# Tuning a nanobody against a polymer-forming cytoskeletal protein

The starting design is a nanobody (VHH) modelled with its three CDR loops and part of its framework against a polymer-forming cytoskeletal protein from a Dehalococcoidales bacterium.

Target sequence: MVQKEGLNLNLVVDENYPGLLKKGAEYRLDDDLKSDFNIEIKLDKRLVVWGYIDAKRNIKSNQSLKAEGQIKAGYSIDIADGDIESYETINAGMDIIASGSVKASYCIEASGSIKAGKMIKSGWDLKSGIDIESGLSIESGEGIKAGGSIKATHDIRSDKRIEAGGDIESGWGIRAVLYISCDGTLSAPYGVFAGVCTWKEIPTDDNIVETRDRKVICRKLICGEVLYGILEEKES

Starting nanobody: QVQLQESGGGLVQPGGSLRLSCAASGDTFDIYSMGWYRQSPGKQRELVATIFYDGVTFHVYSVKGRFTISRENAKNAWYLQMNSLKPEDTGVYYCHALIGRKGGSWGQGTQVTVSS

Modelled complex:
């Protein structure tokens, strides 16, 4: 079927959406949300989807959005006033932007930037093609990688590696189990820790082998000290 | 300012245990991390273990599984439980509170001697 230009084929979720349940402080949907175009969520409370959310274009919500399945946009994900959370992955072909937190039990990935007014937390890899920016902390249970810069007002913490093509800037500290590497400047007034095992028990042999790598590679450390790890400034 | 007082050091036989304590007084609200460091004769002071404000702990590889850092908030106290002690663990142990950009406060140290 040929779609005509100018038709609005967006999936709009407002308070009258079929199957939407009103449950006190939130709306709930026992179904998937899928669109070949945009998905626009226009609710006065948080939406909890007991399924996945998949838009070929943008996902836009004025309030918090949570899904038990993946949240995937072909373009951007934009949460105007609230959080976005998935029990699986959050994936965007462009940007992921929320005024609150961005959280996933597995990966968070954007080809553009990932920007949160509060926390960014992934259970697995956290990846962006450009910047990763948080108004609080950035945490990953695996690697953190940005094509551009990584910035947080609080901690930046990875249970593996932290890599940036630009600067890495924390308002507090930077901690990685393996190594920290960037092409730009590094700033962490409360200190930089590379090779810092975060478990009381060793969950895998990878932690033992990789904790000895401990490198902190940057062009220049401009604020703070490497309190554990081996500093290698590229222009020294 | 934060003032730190270590205790619990002493002489112990190989395989034995000790529990070091670090009591903090003053403005302890802003402590980012509390670390235990040790200095063996003729060597530089080295990190042994640290506990961060968020409860995450770290132990260097040489003491992992033998030493445990912990915190008791009600007493503004930090501990280093040291098990399976070895002669190479001998040294002066310091606690260190990291408070913001200018580093932090050191305790006076407590001697741990592991010998038969």
């Amino acid at each position: 079927m040929v779609q005509k230009e100018g038709l609005n084929l967006n999936l709009v979720v407002d308070e009258n959406y079929p199957g939407l349940l009103k449950k006190g402080a939130e709306y709930r949907l026992d179904d998937d949300l899928k669109s070949d175009f945009n998905i626009e969520i226009k609710l006065d409370k948080r939406l909890v989807v007991w399924g996945y959310i998949d838009a070929k274009r943008n996902i836009k919500s004025n309030q918090s959005l949570k899904a038990e399945g993946q949240i995937k946009a072909g373009y951007s994900i934009d949460i105007a006033d609230g959080d976005i959370e998935s029990y699986e992955t959050i994936n965007a072909g462009m940007d992921i932007i929320a005024s609150g937190s961005v959280k996933a039990s597995y990966c968070i990935e954007a080809s553009g930037s990932i920007k949160a007014g509060k926390m960014i937390k992934s259970g697995w890899d956290l990846k962006s093609g450009i910047d990763i920016e948080s108004g609080l902390s950035i945490e990953s249970g695996e690697g953190i990688k940005a094509g551009g810069s990584i910035k947080a007002t609080h901690d930046i913490r990875s249970d593996k590696r932290i890599e940036a093509g630009g600067d890495i800037e924390s308002g507090w500290g930077i901690r990685a189990v393996l190594y920290i590497s960037c092409d730009g400047t590094l700033s962490a007034p409360y200190g930089v820790f590379a090779g810092v095992c975060t478990w009381k028990e060793i969950p895998t042999d990878d932690n033992i082998v990789e904790t000895r790598d401990r490198k902190v590679i940057c062009r220049k450390l401009i604020c703070g000290e490497v309190l554990y790890g081996i500093l290698e400034e590229k222009e020294s | 300012q934060v003032q730190l007082q270590e205790s619990g050091g002493g002489l112990v036989q190989p395989g034995g245990s000790l529990r070091l304590s670090c009591a903090a007084s003053g403005d302890t609200f802003d402590i980012y991390s509390m670390g235990w460091y040790r200095q063996s004769p003729g060597k530089q002071r080295e990190l042994v273990a640290t506990i961060f404000y968020d409860g995450v702990t770290f132990h260097v590889y040489s003491v992992k599984g033998r030493f445990t850092i912990s915190r008791e908030n009600a007493k503004n106290a930090w501990y280093l439980q040291m098990n399976s002690l070895k002669p190479e663990d001998t040294g002066v142990y310091y606690c260190h509170a990291l408070i913001g950009r200018k580093g932090g406060s050191w305790g006076q140290g407590t001697q741990v001697t592991v010998s038969s």

Numbering runs sequentially along each chain, without an antibody scheme. All structures and binding effects here are inferred by computation, not observed.

The binder's Tyr32 (CDR1) and Tyr53 (CDR2) hydrogen-bond to target Asp155. Also in CDR2, Phe52 rests on target Arg175 and Phe193, Asp54 forms salt bridges with target Arg157 and Arg175, and Phe58 covers target Val196, Cys197 and Tyr228. In CDR3, Leu98 meets target Leu227, and Arg101 lies against target Pro189.

## Variant 1

Q: Is predicted binding impaired by mutating Phe52 to Leu and Leu98 to Glu?

A: Yes, impaired. No reliable pose emerges. Losing the ring against target Arg175 and Phe193 could be responsible, as could placing a charge beside the target's hydrophobic Leu227.

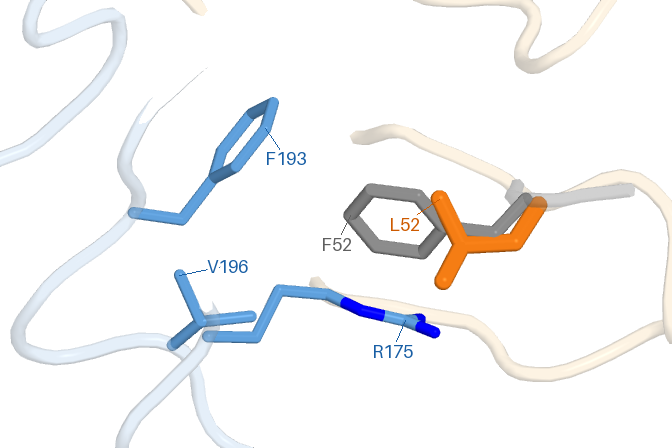
Phe52 to Leu, overlaid on the earlier pose, with the old side chain gray, the new one orange, and target Arg175, Phe193 and Val196 blue. Dashes in these pictures mark polar contacts in a single prediction; only those that persist from model to model count as bonds in the text.

## Variant 2

Q: If Tyr53 to Leu goes into the binder, is the modelled complex more or less stable?

A: Less stable. Tyr53 hydrogen-bonds to target Asp155 and leans on target Trp172. Leucine has neither a hydroxyl nor a ring, which may explain why this variant cannot be placed with confidence.

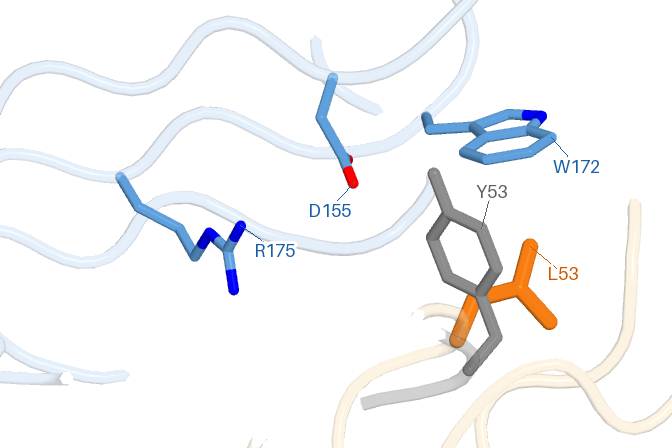
Tyr53 to Leu, with target Asp155, Trp172 and Arg175.

## Variant 3

Q: Does mutating Leu98 to Trp and Arg101 to Ile leave predicted binding intact?

A: No, it impairs it. Tryptophan may be too bulky beside target Leu227, or branched isoleucine may fit poorly against target Pro189. The pose is uncertain, and the effects cannot be separated.

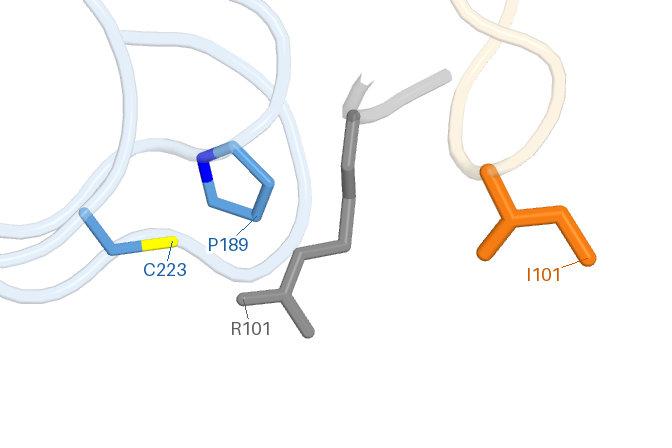
Arg101 to Ile, overlaid on the earlier pose, with target Pro189 and Cys223.

## Variant 4

Q: Following Ser33 to Ala and Arg101 to Pro, how does the binder compare with the best design so far, still the starting one?

A: It is predicted to bind better, and both mutations carry forward. Pro101 keeps the contact with target Pro189 and adds target Tyr190, and proline rings often sit well against aromatic ones. Position 33 in CDR1 has no lasting target contact before or after, but it could contribute indirectly.

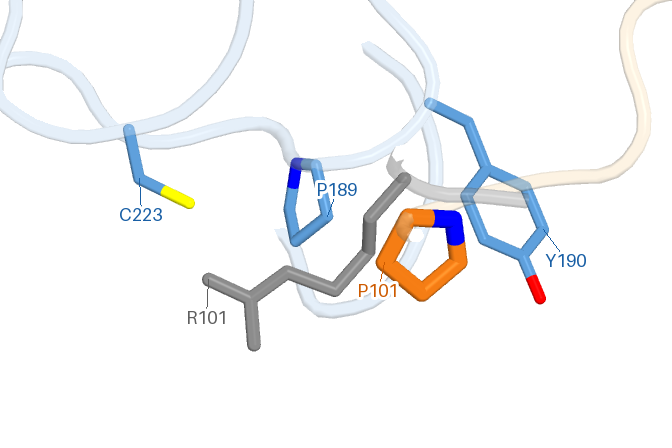
Arg101 to Pro, with target Pro189, Tyr190 and Cys223.

## Variant 5

Q: Could Asp54 to Tyr and Pro101 to Arg give the binder a tighter hold on the target?

A: No, the computed hold is far looser. Tyrosine cannot keep Asp54's salt bridge to target Arg175, and restoring arginine removes the proline lying on target Pro189 and Tyr190. Either loss may matter, and there is no dependable pose to consult.

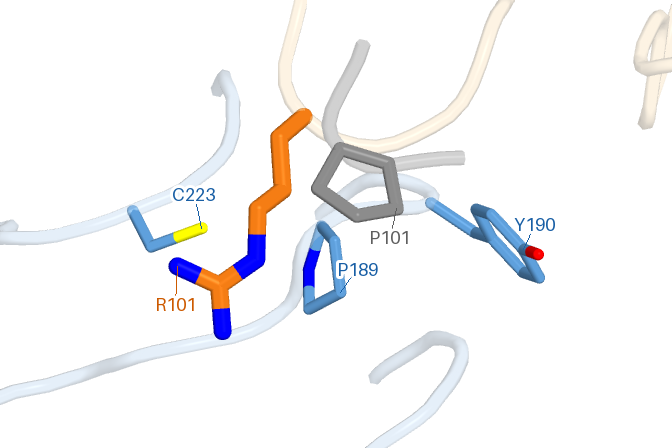
Pro101 to Arg, with target Pro189, Tyr190 and Cys223.

## Variant 6

Q: Weaker or stronger: the binder with Tyr32 mutated to Phe?

A: Much weaker, by prediction. Tyr32 nestles against target Asp155, Trp172 and Tyr190, whereas the variant has no clear placement. Only the hydroxyl is removed, suggesting that the hydrogen bond to target Asp155 is an important anchor.

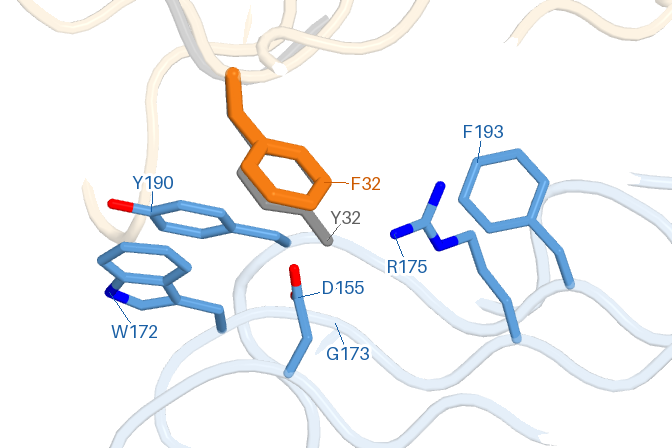
Tyr32 to Phe, with target residues including Asp155, Trp172, Arg175 and Tyr190.

## Variant 7

Q: Is predicted binding impaired by mutating Phe52 to Ser?

A: Yes, severely. Phenylalanine offers a broad face to target Arg175 and Phe193, and aromatic rings suit both kinds of neighbor. Small, polar serine probably cannot fill that space, and no convincing pose results.

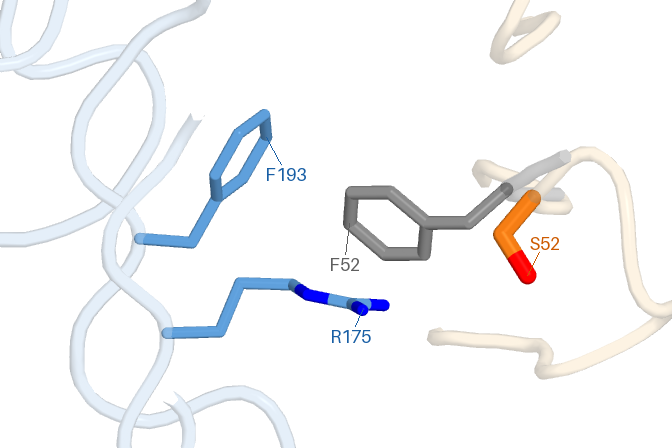
Phe52 to Ser, overlaid on the earlier pose, with target Arg175 and Phe193.

## Variant 8

Q: If Phe58 to Ala goes into the binder, is the modelled complex more or less stable?

A: More stable, making this the best design so far. Ala58 still touches target Val196 but gives up target Tyr228. Meanwhile, binder His59 gains a backbone-to-backbone hydrogen bond with target Cys197, and framework Leu47 reaches target Phe193. The smaller side chain plausibly lets the binder settle closer, outweighing a new like-charge approach between binder Asp54 and target Glu139.

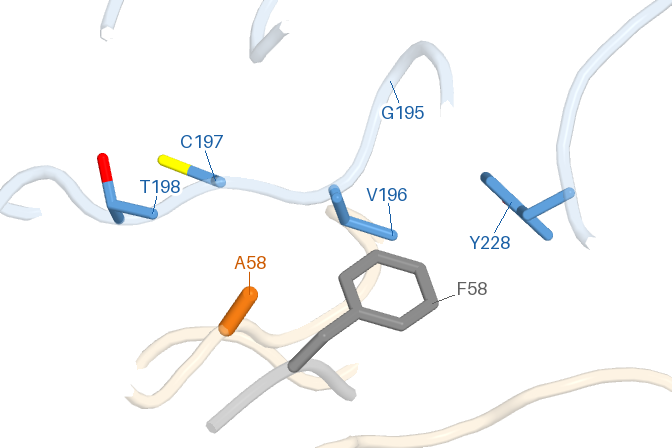
Phe58 to Ala, with target residues including Val196, Cys197 and Tyr228.

## Variant 9

Q: Does mutating Gly100 to Ala leave predicted binding intact?

A: No, it impairs it, so glycine stays. This CDR3 glycine only grazes target Tyr190. Alanine sits against that ring, but binder Pro101 loses its own contact with it. The exchange may be a poor one, even though binder Asp54 also moves away from target Glu139.

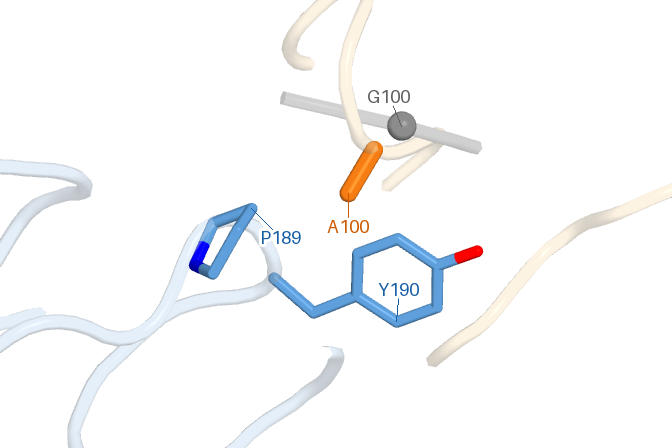
Gly100 to Ala, with target Pro189 and Tyr190.

## Variant 10

Q: Following Asp54 to Glu and Gly100 to Ala, how does the binder compare with the best design so far?

A: It is predicted to bind better, and both mutations carry forward. Glu54 keeps the salt bridge to target Arg175 and remains near target Asp155, but clears target Glu139. Ala100 and Pro101 now both rest on target Tyr190, and binder Tyr32 gains a hydrogen bond to target Arg175. Only Glu54 distinguishes this design from variant 9, so its extra reach may let these contacts coexist.

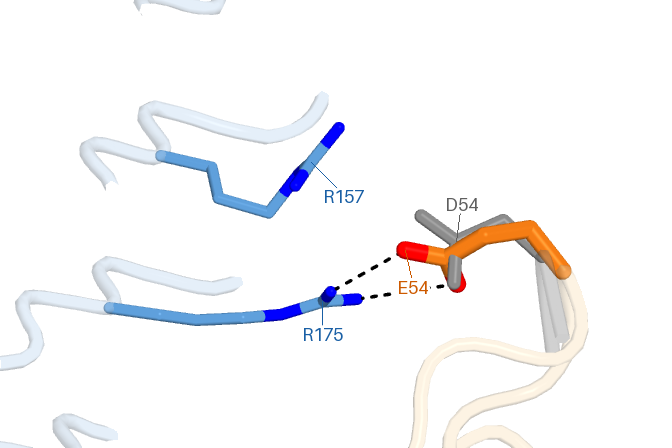
Asp54 to Glu, with target Arg157 and Arg175.

## Variant 11

Q: Could Phe52 to Thr and Leu98 to Ile give the binder a tighter hold?

A: No, a far looser hold is expected. The pose is unresolved. Removing the ring from target Arg175 and Phe193 is a likely cause, given variant 7, although isoleucine's different branching may also disturb the fit against target Leu227.

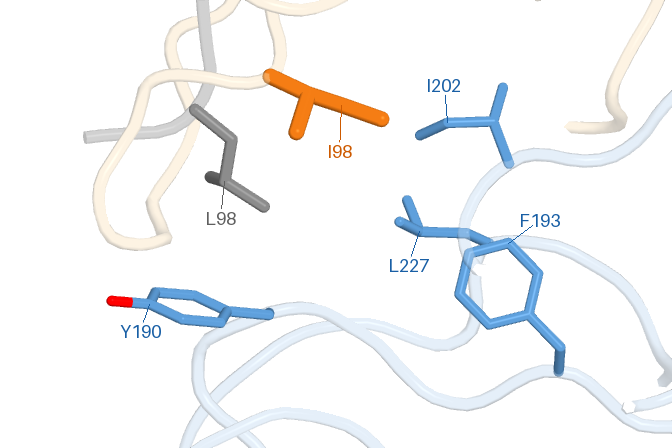
Leu98 to Ile, with target Tyr190, Phe193, Ile202 and Leu227.

## Variant 12

Q: Weaker or stronger: the binder with Thr57 mutated to Asn?

A: Much weaker, as computed. Thr57 merely brushes target Cys197 and Thr198, and the variant has no trustworthy pose, so contacts do not explain the drop. Threonine, which favors extended strands, may help hold CDR2 in shape.

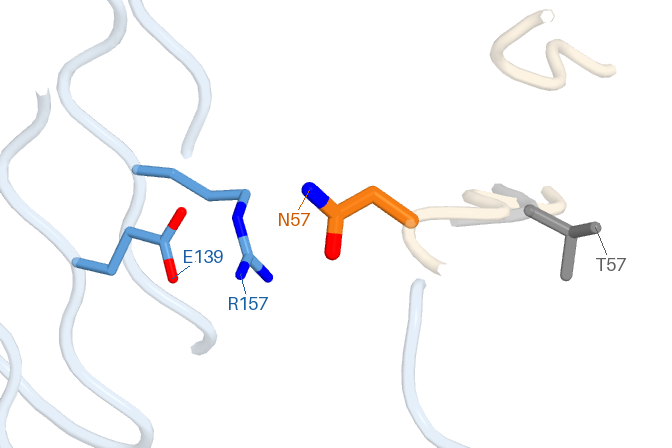
Thr57 to Asn, overlaid on the earlier pose, with target Glu139 and Arg157.

## Variant 13

Q: Is predicted binding impaired by mutating Glu54 to Asp and Gly104 to Glu?

A: Yes, greatly. Asp54 retains the salt bridge to target Arg175, and position 104 in CDR3 has no persistent target contact either way. The losses lie elsewhere in the binder: Tyr32's hydrogen bond to target Arg175, Leu47's contact with target Phe193, and Tyr61's with target Thr211. Pairing Asp54 with Ala100, as in variant 9, probably contributes, and replacing flexible Gly104 may strain the loop.

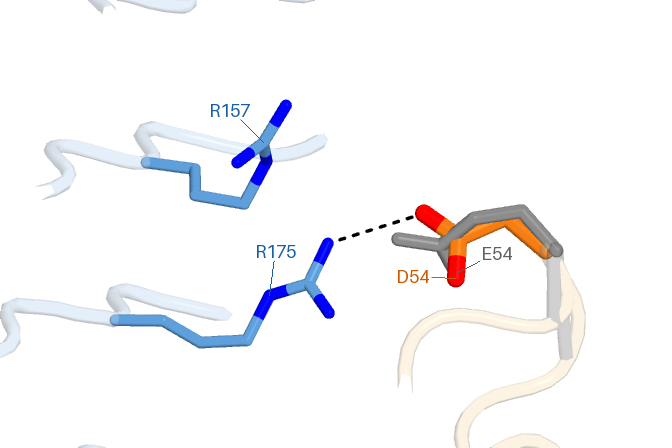
Glu54 to Asp, with target Arg157 and Arg175.

## Variant 14

Q: If Thr57 to Asn and Gly104 to Glu go into the binder, is the modelled complex more or less stable?

A: Far less stable. Neither original residue has much contact with the target, and no credible pose is available to explain the loss. Variant 12 suggests that Asn57 alone could account for it, leaving Glu104's role unknown.

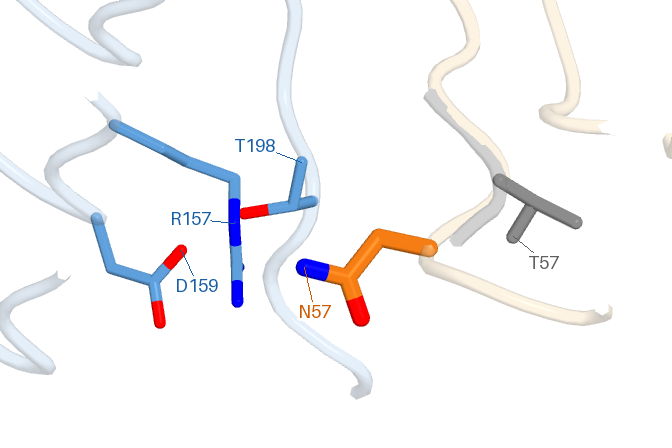
Thr57 to Asn, overlaid on the earlier pose, with target Arg157, Asp159 and Thr198.

## What this target wants from a binder

The best design overall is variant 10, carrying Ser33 to Ala, Asp54 to Glu, Phe58 to Ala, Gly100 to Ala and Arg101 to Pro. It is predicted to bind far better than the start, with moderate confidence in its interface.

Final nanobody: QVQLQESGGGLVQPGGSLRLSCAASGDTFDIYAMGWYRQSPGKQRELVATIFYEGVTAHVYSVKGRFTISRENAKNAWYLQMNSLKPEDTGVYYCHALIAPKGGSWGQGTQVTVSS

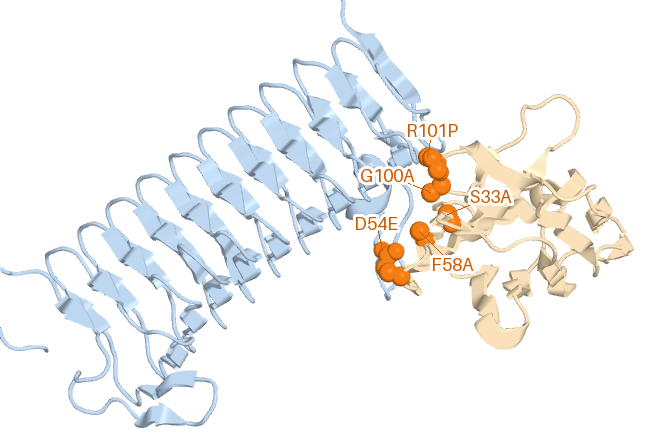
The final complex, with the target pale blue, the binder pale orange, and side chains that differ from the start as orange spheres.

The predictions favor an aromatic core on the binder: tyrosines at 32 and 53 to hydrogen-bond with target Asp155, and phenylalanine at 52 against target Arg175 and Phe193. They favor an acid at 54 facing target Arg175, specifically glutamate when Ala100 joins Pro101 on target Tyr190. At 58 they prefer small alanine, which appears to let the binder's backbone pair with target Cys197. Framework Leu47, Val60, Tyr61 and Lys64 extend the modelled interface but remain untested.

The predictions argue against removing the rings at binder positions 52 and 53, dropping Tyr32's hydroxyl, or putting asparagine at 57. Keeping Leu98 and Gly104 also looks prudent, although their replacements appear only alongside other mutations.